# Mutating a nanobody against a DUF433 protein

Target, a DUF433 domain-containing protein from Nostocales: MEPQLIQSSPEILSGTPVFYGTRVPVQTLIDYLKAGESASHTLRERLDDFLEDFPTVSRVQATAFLESLCCKNKYRS

Starting nanobody (VHH): QVQLQESGGGLVQAGGSLRLSCAVSGITISSGPNYWYRQAPGKQRELVAIIPRKGGTIYADSAKGRFTISRDNTKNTVYLQMDNLKPEDTAVYYCNAFEGDDMYWGQGTQVTVSS

Co-folded model of the target and the binder:
Amino acid sequence: MEPQLIQSSPEILSGTPVFYGTRVPVQTLIDYLKAGESASHTLRERLDDFLEDFPTVSRVQATAFLESLCCKNKYRS
Amino acid sequence: QVQLQESGGGLVQAGGSLRLSCAVSGITISSGPNYWYRQAPGKQRELVAIIPRKGGTIYADSAKGRFTISRDNTKNTVYLQMDNLKPEDTAVYYCNAFEGDDMYWGQGTQVTVSS
Repeated sequence: MEPQLIQSSPEILSGTPVFYGTRVPVQTLIDYLKAGESASHTLRERLDDFLEDFPTVSRVQATAFLESLCCKNKYRS
Repeated sequence: QVQLQESGGGLVQAGGSLRLSCAVSGITISSGPNYWYRQAPGKQRELVAIIPRKGGTIYADSAKGRFTISRDNTKNTVYLQMDNLKPEDTAVYYCNAFEGDDMYWGQGTQVTVSS
């Protein structure tokens, strides 16, 4: 687990992983990024939409989480 | 105290239309983003549409051009207009909203699209 980026606790949304220090699920960011995957959208535009909706989540925190997913194991095929 | 109650689901023929409603009490729907999700049997829940707090709309690729999310702030209600329905749209549809960081879900309404 990534206690500095993500927090899971039974008292927070029944243990749903959230951004540390918030009640915002990490899955919500993933959902914004997956929405509108057409050629007319960029991942940056979706990230900006998310951060505007959830100002308690910092850009650094969100990008670090995404980097951890993308590079969960850099050498894994 | 916060309640999201979906309605408007049912059985519809392929090519048909339905309008789902999510009546919200205990929070003001415009105080945060509003969402529709769906979950088909044996599948993970997936996003269908978002209204960001600032307005506008965002759609999953599966919904673009066929579904429209909207809200009526005077009725504190979020809608999903679903047109040109396909059997693949069969699922339980859930309304989801935030007030600040507090997330709320509805109970879901079944939509079944027959061929």

The site spanned a helical stretch of the target carrying D31, Y32, A35 and S38, an acidic helical patch of D49, E52 and D53, and loops bearing R23, V24, P25, F54 and T56. The nanobody's CDR1, CDR2 and framework mostly faced the helices, while CDR3 lay across the loops. Numbering is sequential along each chain and follows no antibody scheme.

All structures and binding effects here were predicted by computer, and none was measured at the bench. Each variant was built on the best design so far, called the baseline, and compared with it.

## CDR2 and the target's helices

The mutation I58L was predicted to strengthen binding. This CDR2 residue rested against target A35 both before and after, and framework D61 gained a hydrogen bond to target S38. Leucine branches farther from the backbone than isoleucine, which may have let this edge of the nanobody settle better against the helix. I58L joined the baseline.

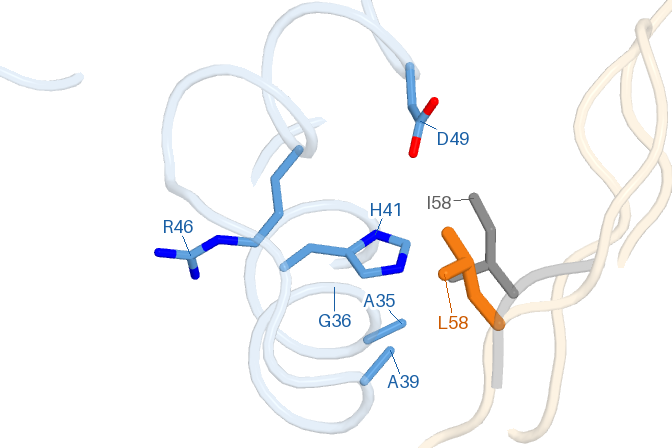
I58L near target A35, G36, H41 and R46, with the old side chain in gray, the new one in orange and target residues in blue. Throughout, dashed lines are the polar contacts of just the one model drawn; the discussion ignores those that don't recur across predictions.

K54V+D102Y weakened predicted binding and was dropped. In CDR2, K54 had formed a salt bridge with target E52, and in CDR3, D102 had formed one with target R23. The replacements touched the same partners without pairing charges, although binder R53 picked up a bridge to E52. Lost charge pairing was a plausible cause, but the cost could not be assigned to either mutation.

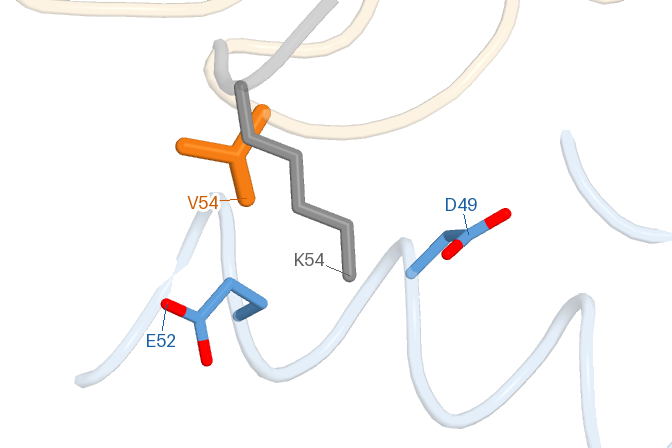
K54V beside target D49 and E52.

With G56R, predicted binding stayed about the same. The CDR2 glycine had no stable contact, whereas arginine reached target H41 with a hydrogen bond. Such a bond may only just repay the cost of ordering a long, flexible side chain. G56 remained.

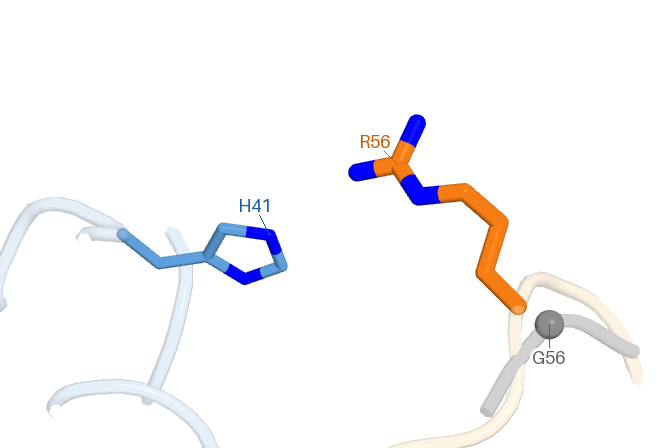
G56R beside target H41.

I50S was predicted to weaken binding greatly. The CDR2 isoleucine had leaned on target Y32, and the small, polar serine held no lasting contact. Binder K54 also lost its bridge to target E52, while L58 gained contact with target R46. Removing a hydrophobic partner from the tyrosine ring was the likely problem.

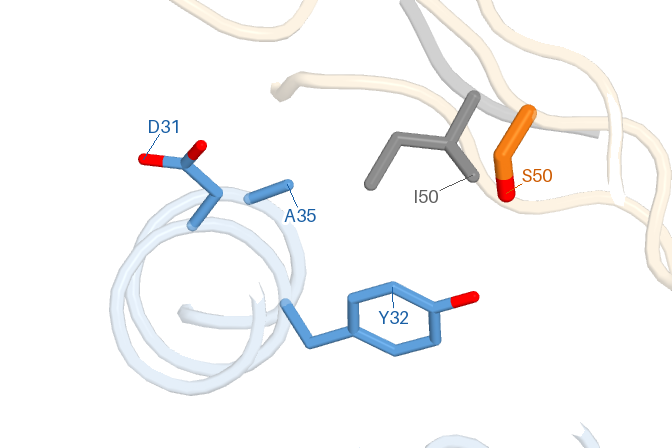
I50S with target D31, Y32 and A35.

At the same position, I50G also weakened predicted binding, though less severely. Contact between position 50 and target Y32 vanished again, as did the bond from binder D61 to target S38. This time binder L58 met Y32, and Y59 made a backbone-to-backbone hydrogen bond with target G36, which may have softened the loss. The baseline kept I50.

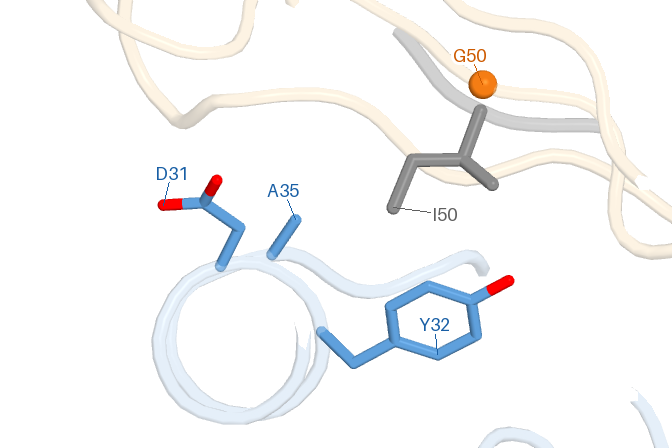
I50G with target D31, Y32 and A35.

For K54R+L58N, the prediction was much weaker binding. The baseline had K54 bridged to target E52 and L58 against target A35, but the variant could not be placed reliably on the target. That left no new contacts to explain the result, and both mutations were discarded.

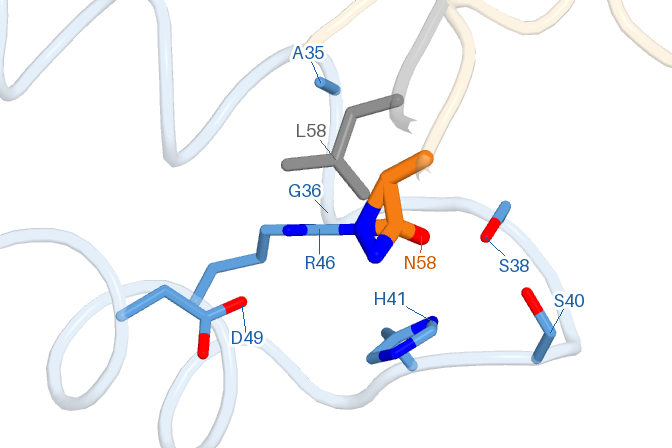
L58N among target residues including A35, G36, H41 and R46.

## The acidic patch

P52K was predicted to strengthen binding. The CDR2 proline had only grazed target D53, while lysine lay along target D49 and formed a salt bridge with it. A little-used position now offered a positive charge to an acidic surface, which probably explained the gain. The baseline became I58L+P52K.

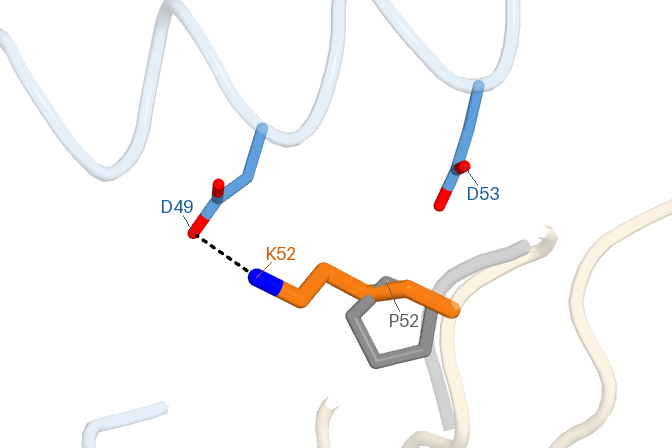
P52K beside target D49 and D53.

Nearby, K54M left predicted binding essentially unchanged. Lysine had touched target E52 and paired with its charge, and methionine made no persistent contact. That salt bridge therefore seemed dispensable, at least with K52 present in the binder. The mutation was not adopted.

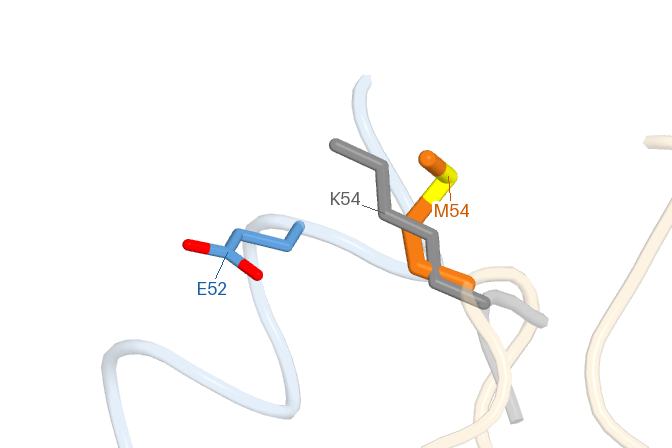
K54M beside target E52.

## CDR3 and the target's loops

Weaker binding was predicted for D101Y. The CDR3 aspartate had nestled against target R23, V24 and T56, hydrogen bonding to T56 and to the backbone of R23. Tyrosine still touched R23 and T56 and bonded to R23 through its own backbone, but the T56 hydrogen bond was gone. A new contact between binder F98 and target V24 did not make up the difference.

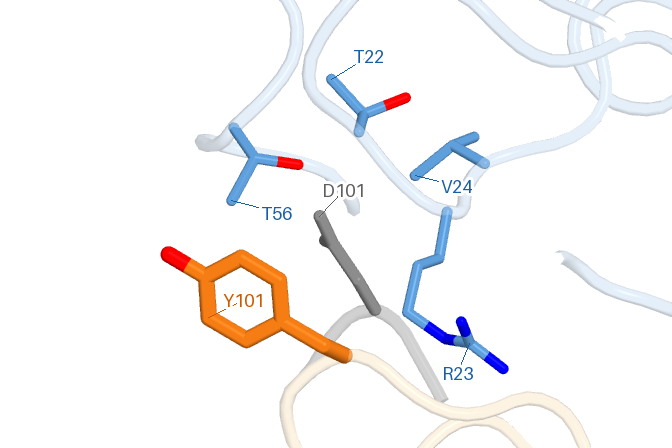
D101Y with target T22, R23, V24 and T56.

D101L was likewise predicted to weaken binding. Leucine touched only target R23, again bonding through its own backbone, while binder R53 gained contact with target D53. Since both aromatic and aliphatic replacements fell short, this spot appeared to prefer a compact hydrogen bond acceptor.

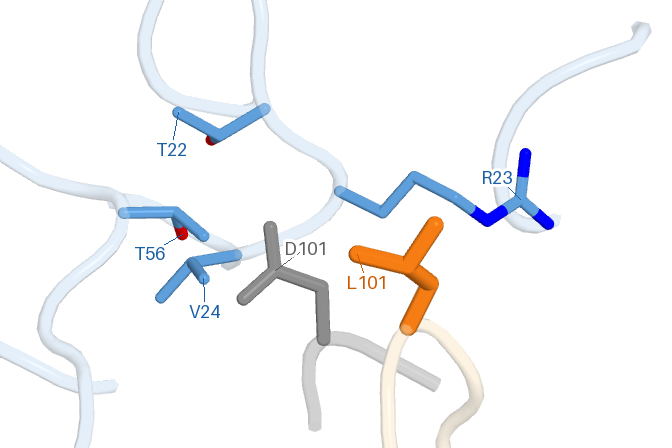
D101L with target T22, R23, V24 and T56.

The pair P33A+D101W weakened predicted binding too. In CDR1, proline had sat against target D53 and F54, whereas alanine only brushed Y32 and D53. Tryptophan behaved much like tyrosine, contacting target R23 and T56 without the T56 hydrogen bond, and binder M103 lost touch with target L13. This fitted the pattern at position 101, though the share due to P33A was unknown. None of these D101 variants was carried forward.

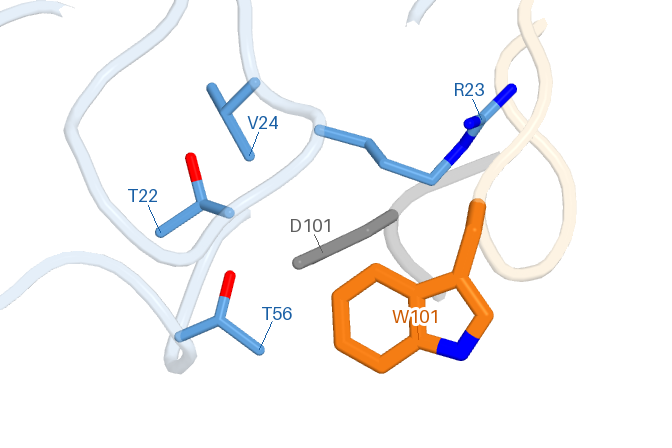
D101W with target T22, R23, V24 and T56.

## Back along the helices

Y35V+K52E was predicted to weaken binding and was set aside. In CDR1, Y35 had pressed against target Y32 and hydrogen bonded to it, but valine made no steady contact. Glutamate at binder position 52 stayed beside target D49, putting like charges where a salt bridge had been. Binder F98 also lost contact with target P25. Either mutation could have been costly.

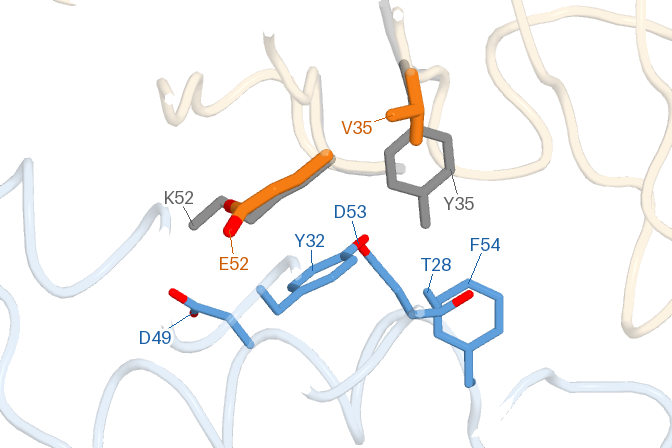
K52E and Y35V with target T28, Y32, D49, D53 and F54.

With K52R+K54Y, predicted binding also weakened. Arginine bridged to target D49, E52 and D53 and bonded to the D49 backbone, while tyrosine gave up the lysine's bridge and scarcely reached E52. Meanwhile, binder R53 lost its hydrogen bonds to target E52 and D53, and binder D101 lost its bond to the backbone of target R23. The extra salt bridges may have come at the expense of the surrounding fit, so both lysines stayed.

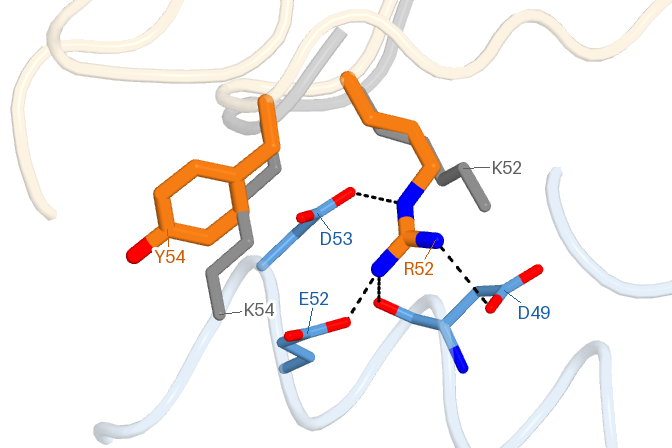
K52R and K54Y with target D49, E52 and D53.

L58M made no appreciable difference to predicted binding. In this baseline, leucine contacted target Y32. Methionine spread across Y32, A35, G36, H41 and R46, and binder K52 gained a bridge to target E37. The contacts did not explain why this wider footprint brought no benefit, and L58 was retained.

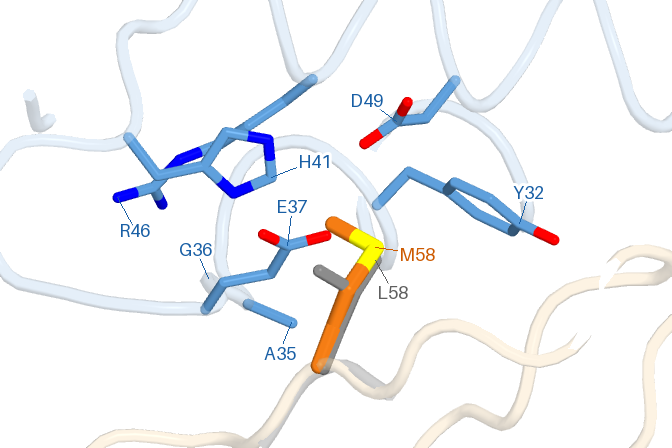
L58M among target residues including Y32, A35, G36, H41 and R46.

## Around target Y32 and F54

I50L+F98A was predicted to strengthen binding. Leucine preserved the hydrophobic contact with target Y32 that serine and glycine had lost. In CDR3, phenylalanine had touched target P25 and F54, and alanine kept only F54. Binder M103 left target L13 and gained F54, while the backbone of binder D61 bonded to target S38. Removing the bulky ring may have let CDR3 repack, but neither mutation was tested alone. Both entered the baseline.

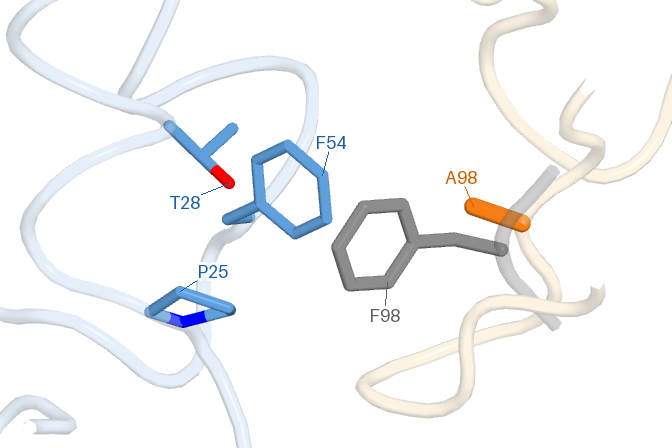
F98A with target P25, T28 and F54.

Y35H+R53T weakened predicted binding and was not kept. Histidine retained the hydrogen bond to target Y32 but lost the tyrosine's close packing there. Threonine kept the backbone bond to target D53 and added a side-chain bond, but lacked arginine's bond to the backbone of target E52. Either loss might have outweighed the gains, which included a contact between binder D101 and target T22.

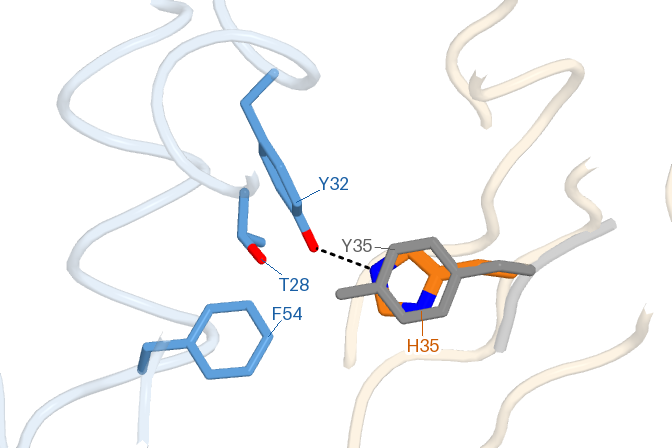
Y35H with target T28, Y32 and F54.

## The whole interface

The best design overall was I50L+P52K+I58L+F98A. It was predicted to bind far more strongly than the starting nanobody, and its interface was modelled with confidence.

Final sequence: QVQLQESGGGLVQAGGSLRLSCAVSGITISSGPNYWYRQAPGKQRELVALIKRKGGTLYADSAKGRFTISRDNTKNTVYLQMDNLKPEDTAVYYCNAAEGDDMYWGQGTQVTVSS

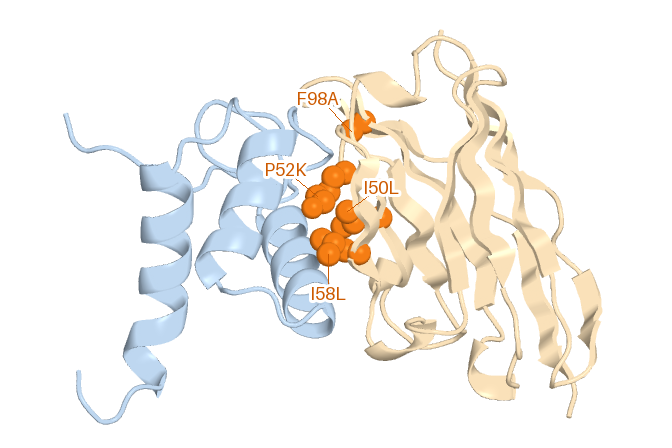
The final complex, with the target in pale blue, the binder in pale orange and the side chains changed from the start as orange spheres.

Against the target's Y32 and A35 helix, the predictions favored sizeable aliphatic side chains on the binder: leucine or isoleucine at 50 and leucine or methionine at 58. At the acidic patch they favored lysine at binder position 52, paired with target D49, while the charge at 54 mattered little once K52 was present. At the loops they favored aspartate at binder position 101, bonded to target T56 and the R23 backbone.

The best design also kept P33, Y35, R53 and D102 and carried a small residue at 98, but those positions were only changed in pairs, so the evidence for each was less direct. The predictions argued against serine or glycine at 50, large hydrophobic residues at 101, the K54R+L58N combination and, probably, a negative charge at 52. Extra contacts alone did not reliably strengthen predicted binding.